The target is a DUF493 domain-containing protein from Bdellovibrionota.

Target sequence: MDNQQVQQFIDLLEQTYQWPDYYEFKFIIKIDDKFLVLDKLEGFLVTEIPSKQGNYIAVHARKLIKNTQEVVDVYQTMSTIKGIISL

Starting nanobody, numbered sequentially along the chain: EVKLVESGGGLVQPGGSLRLSCAASGSKHLLLQMGWYRQTPGKQRDLVADITVLMMERYGDSVKGRFTISRDNTKNTVYLQMNSLKPEDTAVYYCYGIDLPFRHYWGQGTQVTVSS

In silico complex, binder last:
């Protein structure tokens, strides 16, 4: 992730949230690869929503977040997964 | 109040190109997500493309490889480059945006017509 884009996201999070608070992550991946995402979500409340055609899955993950860096760290960890879309 | 202002629609021949723009006004900060849906009469709005503040792109299957989404975070503006246009791309194109904490906004729509 680009440092300028990460800093812009940090600023948005700091302007929006007063930590600790809940944050909901949304990830999209091919259904055959879903465990690449799920295995990194221990401790999250997870909802799985298959796509209409069944080729993809949306993974919604909610957790009580203590600070902005924790949110950024989740996105950085997920960015290592090939083919992931992080919303 | 956040307002989304679309521009760039119009009439174009098959195989042609158009570039849509959508600027967000009335927001102090960047929108988390901006993009485009399109709608033909009698049908639901379908995702065309969207892009996050972290530059993660998503495309509808029918436009992959032909359309490119981008955003300028200094202007809070999203762009859609539409190449190799087909008659089936004819629709009203709606800009949409998602703010934190996950508020949704829609533009007024701009007509794109692909016809000889």
């Amino acid at each position: 992730m680009d440092n300028q884009q990460v800093q812009q996201f940090i600023d948005l999070l700091e302007q929006t949230y007063q930590w600790p608070d809940y944050y909901e992550f949304k990830f999209i991946i091919k259904i055959d690869d879903k465990f690449l995402v799920l295995d990194k979500l221990e401790g999250f409340l997870v909802t799985e929503i298959p796509s209409k055609q069944g080729n993809y899955i949306a993974v919604h993950a909610r957790k009580l977040i203590k600070n902005t860096q924790e949110v950024v760290d989740v996105y950085q960890t997920m960015s290592t997964i090939k083919g992931i879309i992080s919303l | 109040e956040v307002k989304l202002v679309e521009s760039g629609g119009g009439l174009v021949q098959p195989g042609g190109s158009l570039r849509l723009s959508c600027a967000a006004s009335g927001s102090k900060h960047l929108l988390l997500q901006m993009g485009w849906y399109r709608q033909t009469p009698g049908k639901q709005r379908d995702l065309v493309a969207d892009i996050t503040v972290l530059m993660m792109e998503r495309y509808g299957d029918s436009v992959k490889g032909r359309f490119t989404i981008s955003r300028d975070n200094t202007k809070n503006t999203v762009y859609l480059q539409m190449n190799s246009l087909k008659p089936e791309d004819t629709a009203v194109y709606y800009c949409y945006g998602i703010d934190l904490p996950f508020r949704h906004y829609w533009g007024q729509g701009t007509q794109v017509t692909v016809s000889s």

Every structure and outcome described here is a computed prediction, and none rests on a measurement.

The first candidate changes histidine 29 to lysine in the binder's CDR1, and predicted affinity increases. Like the histidine, the lysine lies against the target's helical residues Leu12 and Gln15, but it also forms a hydrogen bond to Thr16. Its longer, more flexible side chain plausibly brings a donor within reach. This candidate becomes the parent, the design on which further substitutions are made and against which they are judged.

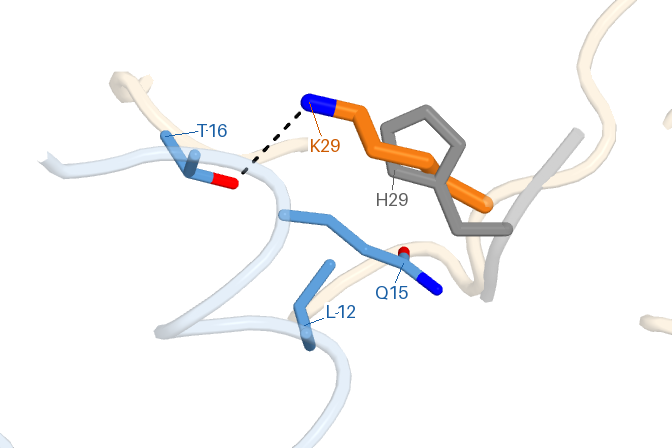
Histidine 29 to lysine beside target Leu12, Gln15 and Thr16, with the old side chain gray, the new one orange and target residues blue. Here and below, any dashes link polar atoms that lie close in one sampled model; the discussion ignores those that don't recur across predictions.

Changing leucine 32 to tyrosine, also in CDR1, makes the modelled interaction stronger. In the parent, the leucine rests on target Phe9. The tyrosine keeps that contact, reaches Leu12 and Leu87, and hydrogen-bonds to Tyr75 and the Leu87 backbone. A ring tipped with a hydroxyl can serve both nonpolar and polar partners, which may outweigh the contacts lost by binder Leu30, Thr52 and Leu54. Tyr32 is carried forward.

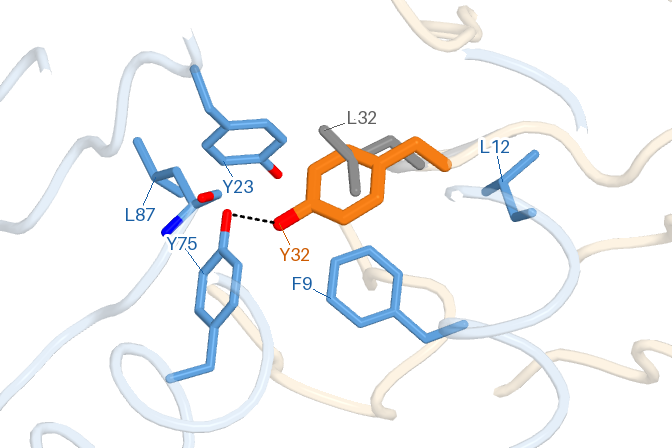
Leucine 32 to tyrosine, with target Phe9, Leu12, Tyr23, Tyr75 and Leu87.

Glutamine 33 to arginine in CDR1, combined with proline 101 to lysine in CDR3, leaves predicted binding about the same. Either side chain at position 33 only grazes target Leu87, and the lysine meets target Thr16 as the proline does. Binder Leu100 gains target Leu13, while binder Tyr32 and Phe102 lose target Leu12 and Tyr23, respectively. The parent stays.

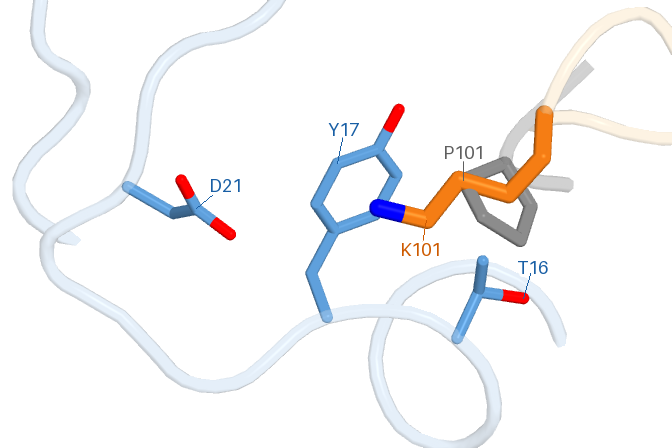
Proline 101 to lysine, with target Thr16, Tyr17 and Asp21.

On its own, proline 101 to lysine is predicted to be harmful. The lysine adds contact with target Tyr17 and a salt bridge to Asp21, but among other shifts, binder Lys29 loses its hydrogen bond and Phe102 leaves target Tyr23. A new salt bridge evidently does not guarantee a net gain, and the comparison suggests that Arg33 offsets the cost in the previous candidate. The parent is retained.

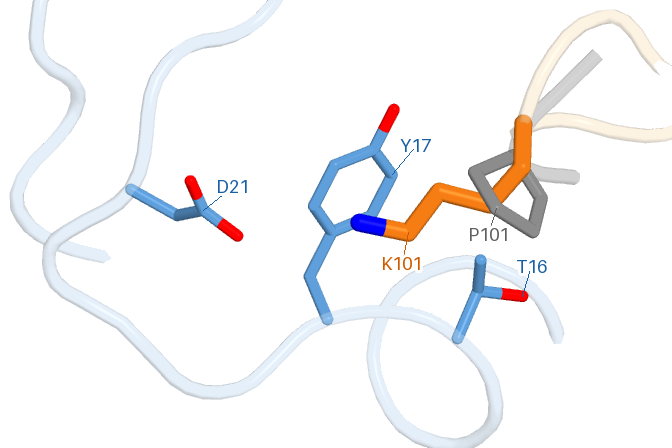
Proline 101 to lysine, near target Thr16, Tyr17 and Asp21.

With methionine 55 to arginine in CDR2 and phenylalanine 102 to tyrosine in CDR3, predicted affinity decreases sharply. Arg55 still touches target Gln5, but Tyr102 gives up the phenylalanine's contact with target Tyr23 and merely brushes Lys26. Binder Leu100 also loses target Thr16 and Tyr17, and Lys29 loses target Gln15. CDR3 may be displaced, though either substitution could be responsible. Both are dropped.

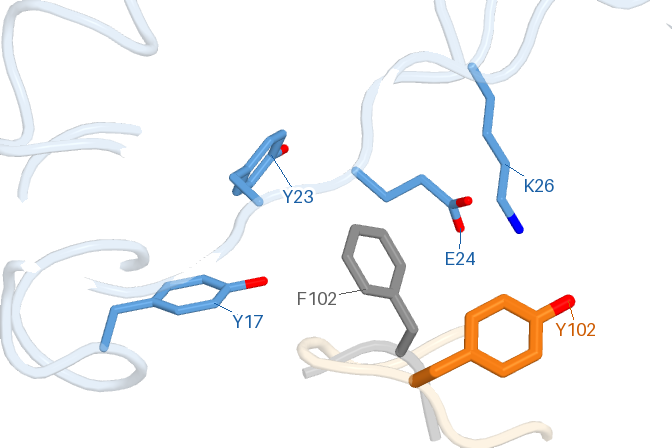
Phenylalanine 102 to tyrosine, with target Tyr17, Tyr23, Glu24 and Lys26.

A candidate with leucine 54 to isoleucine and arginine 58 to aspartate, both in CDR2, is predicted to bind far worse. In the parent, Leu54 nestles among target Met1, Val6, Phe9 and Tyr75, while Arg58 lies along target Ile85 and Leu87. The candidate cannot be placed reliably on the target, so its contacts are unknown. Altered branching or the shorter, oppositely charged side chain could be at fault, and neither is kept.

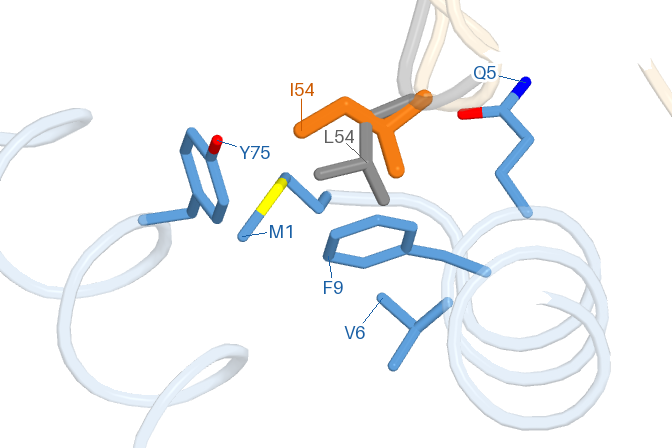
Leucine 54 to isoleucine, laid onto the parent's pose, with target Met1, Gln5, Val6, Phe9 and Tyr75.

Methionine 56 to phenylalanine in CDR2, together with proline 101 to lysine, gives stronger predicted binding. Phe56 keeps the methionine's contacts with target Tyr75 and Ser86 and adds Met1, while position 101 stays against target Thr16. Binder Leu100 also gains target Phe9 and Leu13. Since the lysine alone is unfavorable on this same parent, the gain points to the phenylalanine, whose broad ring may fill the site better. Both substitutions enter the parent.

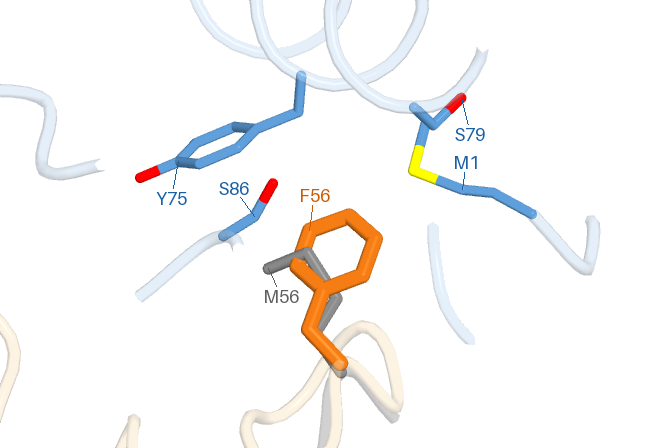
Methionine 56 to phenylalanine, with target Met1, Tyr75, Ser79 and Ser86.

Lysine 28 to threonine in CDR1 is predicted to be harmless, with no real gain. Neither side chain makes lasting contact with the target, which probably explains why losing length and charge matters so little. Lys28 remains.

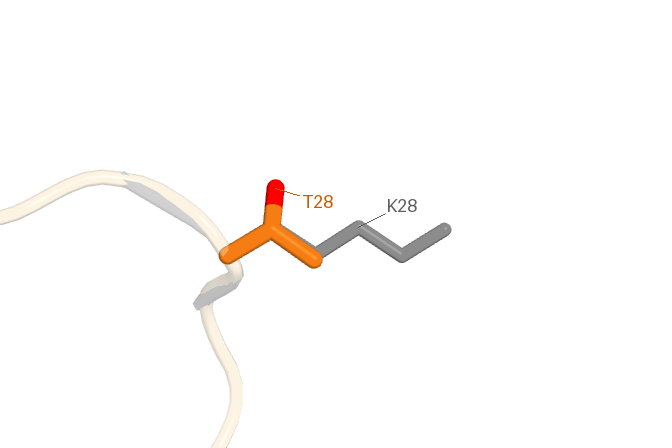
Lysine 28 to threonine, with no target residue close enough to draw.

Changing lysine 29 to arginine leaves predicted affinity essentially unchanged. In the current parent, the lysine touches target Leu12 and Gln15 and hydrogen-bonds to the Gln15 backbone. Arginine retains only the packing against Gln15, so the other interactions appear dispensable here. The parent keeps its lysine.

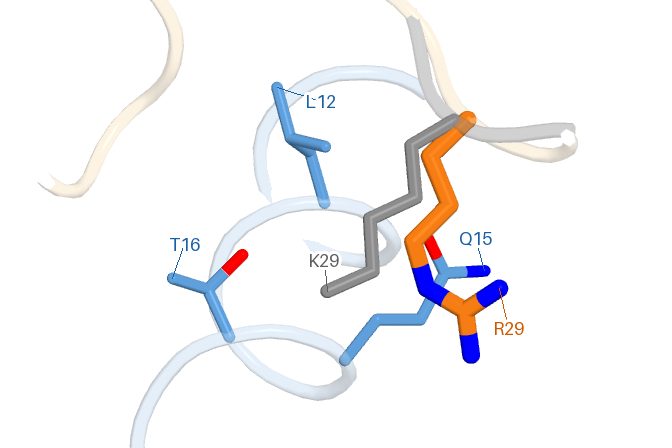
Lysine 29 to arginine, with target Leu12, Gln15 and Thr16.

Leucine 31 to isoleucine and tyrosine 32 to glycine, neighbors in CDR1, together leave the modelled interaction about as strong as before. Position 31 has no stable target contact in either form. Glycine forfeits the tyrosine's packing and hydrogen bonds with target Phe9, Tyr75 and Leu87, and scarcely reaches Leu12. The contacts do not explain why this loss is tolerated. The pair is not adopted.

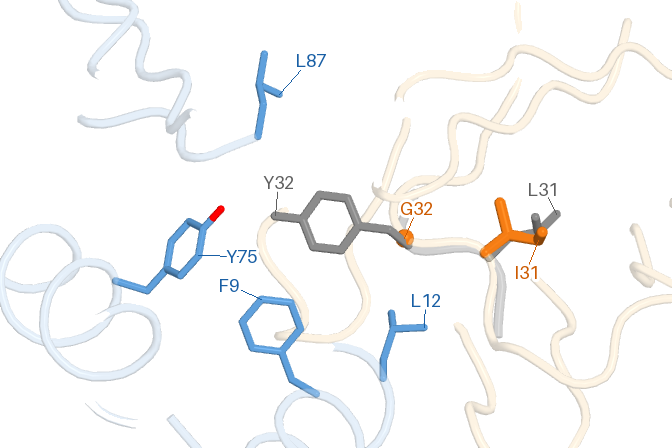
Tyrosine 32 to glycine and leucine 31 to isoleucine, with target Phe9, Leu12, Tyr75 and Leu87.

Phenylalanine 56 to leucine makes predicted binding much weaker. The ring spans target Met1, Tyr75 and Ser86, whereas leucine only skims Ser86. A new contact between binder Lys101 and target Tyr17 does not compensate. Hydrophobicity alone seems insufficient without the reach of the ring, and Phe56 stays.

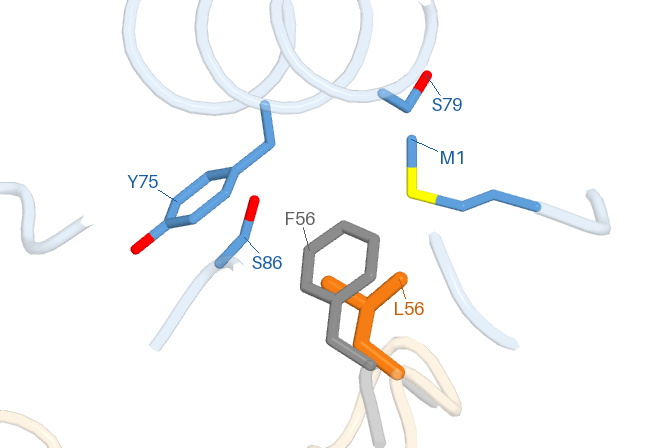
Phenylalanine 56 to leucine, with target Met1, Tyr75, Ser79 and Ser86.

With phenylalanine 56 to asparagine, predicted affinity decreases. Asparagine touches target Ser86 and hydrogen-bonds to its backbone, but loses Met1 and Tyr75, and binder Arg58 slips off target Ile85. The hydrogen bond may explain why this costs less than leucine does. The parent is unchanged.

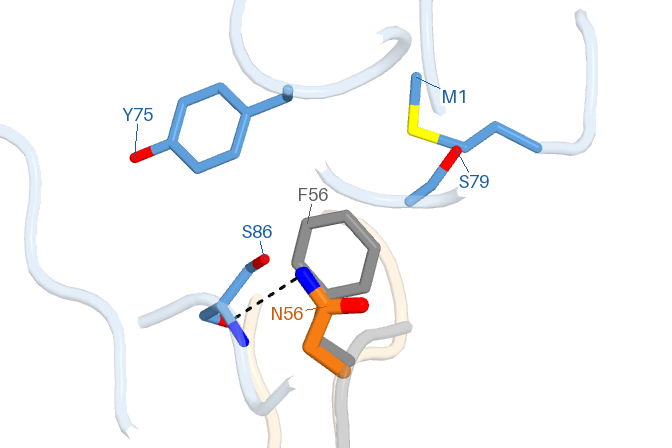
Phenylalanine 56 to asparagine, with target Met1, Tyr75, Ser79 and Ser86.

Lysine 29 to glutamine is predicted to be neutral. Glutamine preserves the contacts with target Leu12 and Gln15 but lacks the backbone hydrogen bond. Taken with the arginine result, this suggests that several long polar side chains serve here, charged or not. Lys29 is retained.

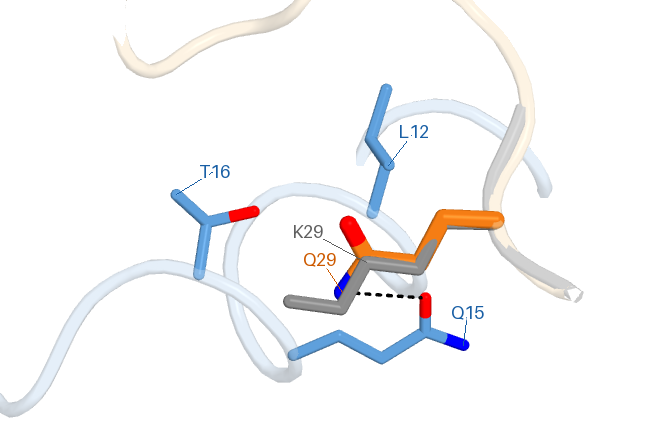
Lysine 29 to glutamine, with target Leu12, Gln15 and Thr16.

On changing tyrosine 32 to proline, the modelled interaction gets much weaker. Proline contacts only target Leu12, abandoning Phe9, Tyr75 and Leu87. The losses spread to CDR2, where Val53, Phe56 and Arg58 part from target Gln8, Tyr75 and Leu87, respectively. Proline's constrained backbone may distort its loop, and the candidate is discarded.

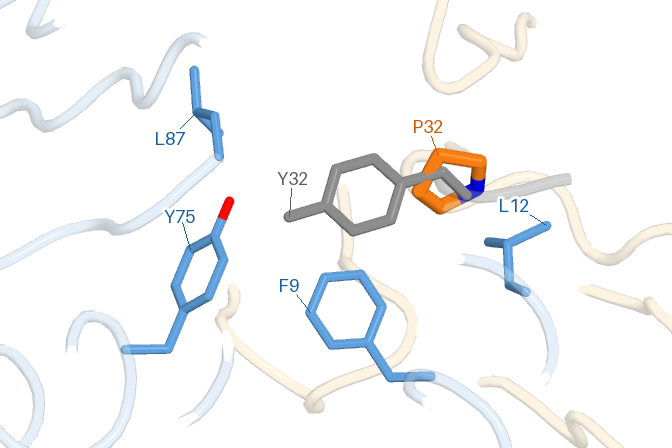
Tyrosine 32 to proline, with target Phe9, Leu12, Tyr75 and Leu87.

Tyrosine 32 to serine is predicted to be very harmful. Serine keeps a hydroxyl but reproduces neither the tyrosine's hydrogen bonds nor its packing, making only glancing contact with target Leu12. Binder Leu100 also loses target Phe9, although Gln33 gains target Leu87. Lost bulk cannot be the whole explanation, because glycine is tolerated alongside Ile31. Tyr32 stays.

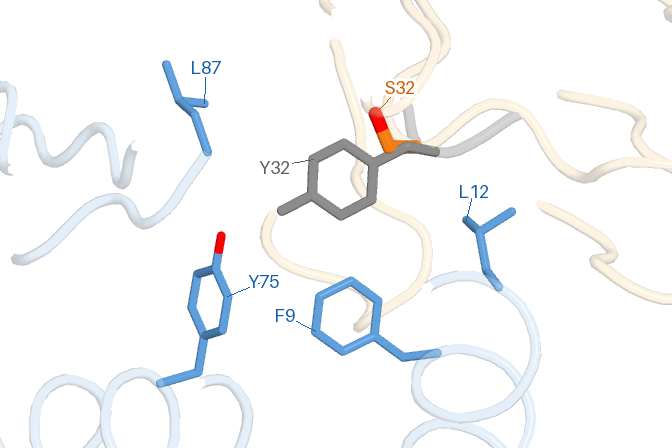
Tyrosine 32 to serine, with target Phe9, Leu12, Tyr75 and Leu87.

A candidate pairing glutamine 33 to arginine with aspartate 99 to glutamate in CDR3 is predicted to bind better. Position 33 still only brushes target Leu87, and neither acid at position 99 engages the target steadily. Elsewhere, binder Phe56 gains target Ser79, and Lys101 gains target Tyr17 and a salt bridge to Asp21. Binder Leu100 loses a backbone hydrogen bond to target Tyr17, and Phe102 leaves target Lys26. The benefit seems indirect and cannot be assigned to either substitution. Both are carried forward.

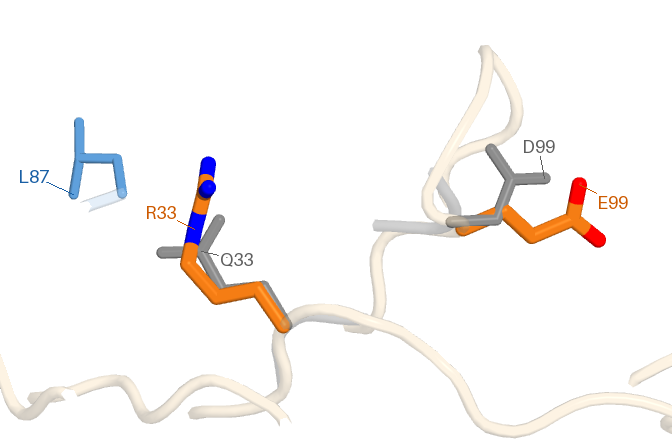
Glutamine 33 to arginine and aspartate 99 to glutamate, with target Leu87.

Leucine 54 to arginine in CDR2, with leucine 100 to valine in CDR3, greatly decreases predicted affinity. The parent's Leu54 occupies the patch around target Val6 and Phe9, and its Leu100 contacts target Phe9, Leu12, Leu13, Thr16, Tyr17 and Tyr23. No trustworthy arrangement emerges for the candidate. Burying a charge at one largely nonpolar site and shortening the side chain at the other could each be costly. Both leucines remain.

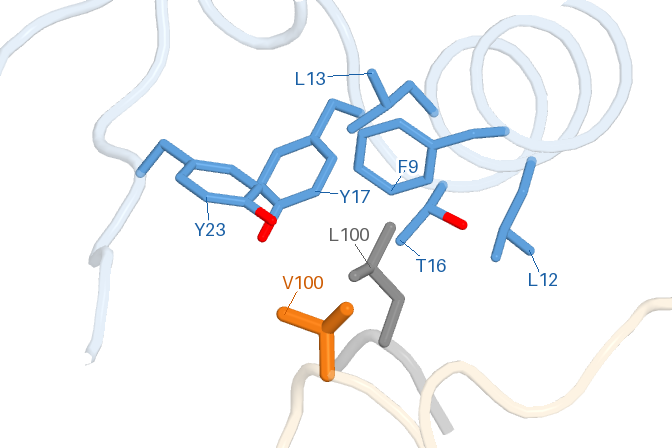
Leucine 100 to valine, laid onto the parent's pose, with target Phe9, Leu12, Leu13, Thr16, Tyr17 and Tyr23.

After threonine 52 to alanine and arginine 58 to serine in CDR2, predicted binding is weaker. The threonine only grazes target Ser86 and Leu87, while the arginine rests on Ile85 and Leu87. Neither replacement holds a target contact. Binder Arg33 picks up target Leu87 and a hydrogen bond to the Ser86 backbone, but binder Phe56 and Leu100 lose some packing. Losing the arginine's long side chain may matter, although the effects are not separated. The parent stands.

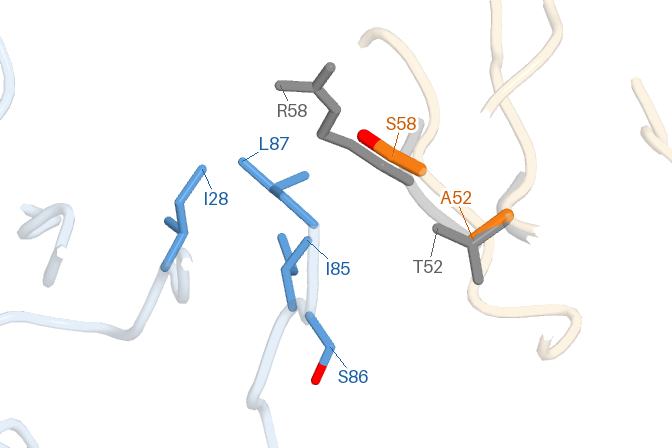
Arginine 58 to serine and threonine 52 to alanine, with target Ile28, Ile85, Ser86 and Leu87.

Tyrosine 32 to histidine, combined with threonine 52 to proline, makes the modelled interaction far weaker. Histidine keeps target Phe9 but loses Leu12 and the interactions with Tyr75 and Leu87, while proline gives up the threonine's faint contacts. Among other rearrangements, binder Phe56 separates from target Met1 and Tyr75. The smaller ring, a stiffened CDR2 or both could be responsible, and the pair is rejected.

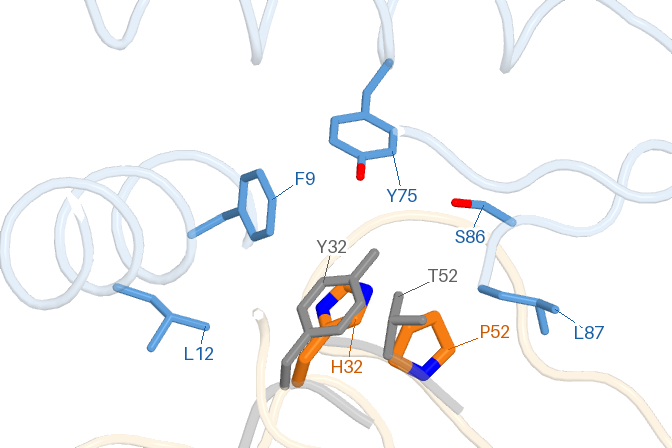
Tyrosine 32 to histidine and threonine 52 to proline, with target Phe9, Leu12, Tyr75, Ser86 and Leu87.

The best design overall carries histidine 29 to lysine, leucine 32 to tyrosine, glutamine 33 to arginine, methionine 56 to phenylalanine, aspartate 99 to glutamate and proline 101 to lysine. It is predicted to bind far better than the starting nanobody, and its interface is modelled with confidence.

Final sequence: EVKLVESGGGLVQPGGSLRLSCAASGSKKLLYRMGWYRQTPGKQRDLVADITVLMFERYGDSVKGRFTISRDNTKNTVYLQMNSLKPEDTAVYYCYGIELKFRHYWGQGTQVTVSS

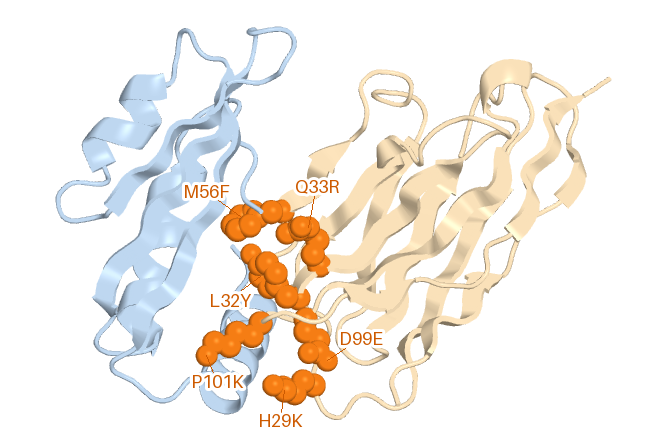
The whole final complex, with the target pale blue, the binder pale orange and side chains that differ from the start as orange spheres.

For this target, the predictions favor a binder that covers the nonpolar surface around target Phe9, Leu12 and Tyr75 and extends to Leu87. Binder position 32 does best with tyrosine, which combines ring packing with hydrogen bonds to target Tyr75 and the Leu87 backbone. Position 56 favors phenylalanine, spanning target Met1, Tyr75, Ser79 and Ser86. Binder Leu54 and Leu100 supply hydrophobic packing around target Phe9, and Arg58 lies along the target's C-terminal end. These three look worth preserving, although they are only ever changed in paired substitutions.

At the edge, the predictions accept lysine, arginine or glutamine at binder position 29. Val53, Met55 and framework Asn73 complete the binder's contacts around target Gln5 and Gln8. Binder Lys101 can pair with target Asp21 but is unfavorable when introduced alone, while Arg33 and Glu99 are favored together despite little direct contact.

The models argue against serine or proline at position 32 and leucine or asparagine at position 56. They also disfavor the paired changes tried at positions 54 and 58, 54 and 100, 52 and 58, 32 and 52, and 55 and 102. In general, they favor keeping well-fitted aromatic and aliphatic side chains at the center, with polar bonds as an addition to that packing.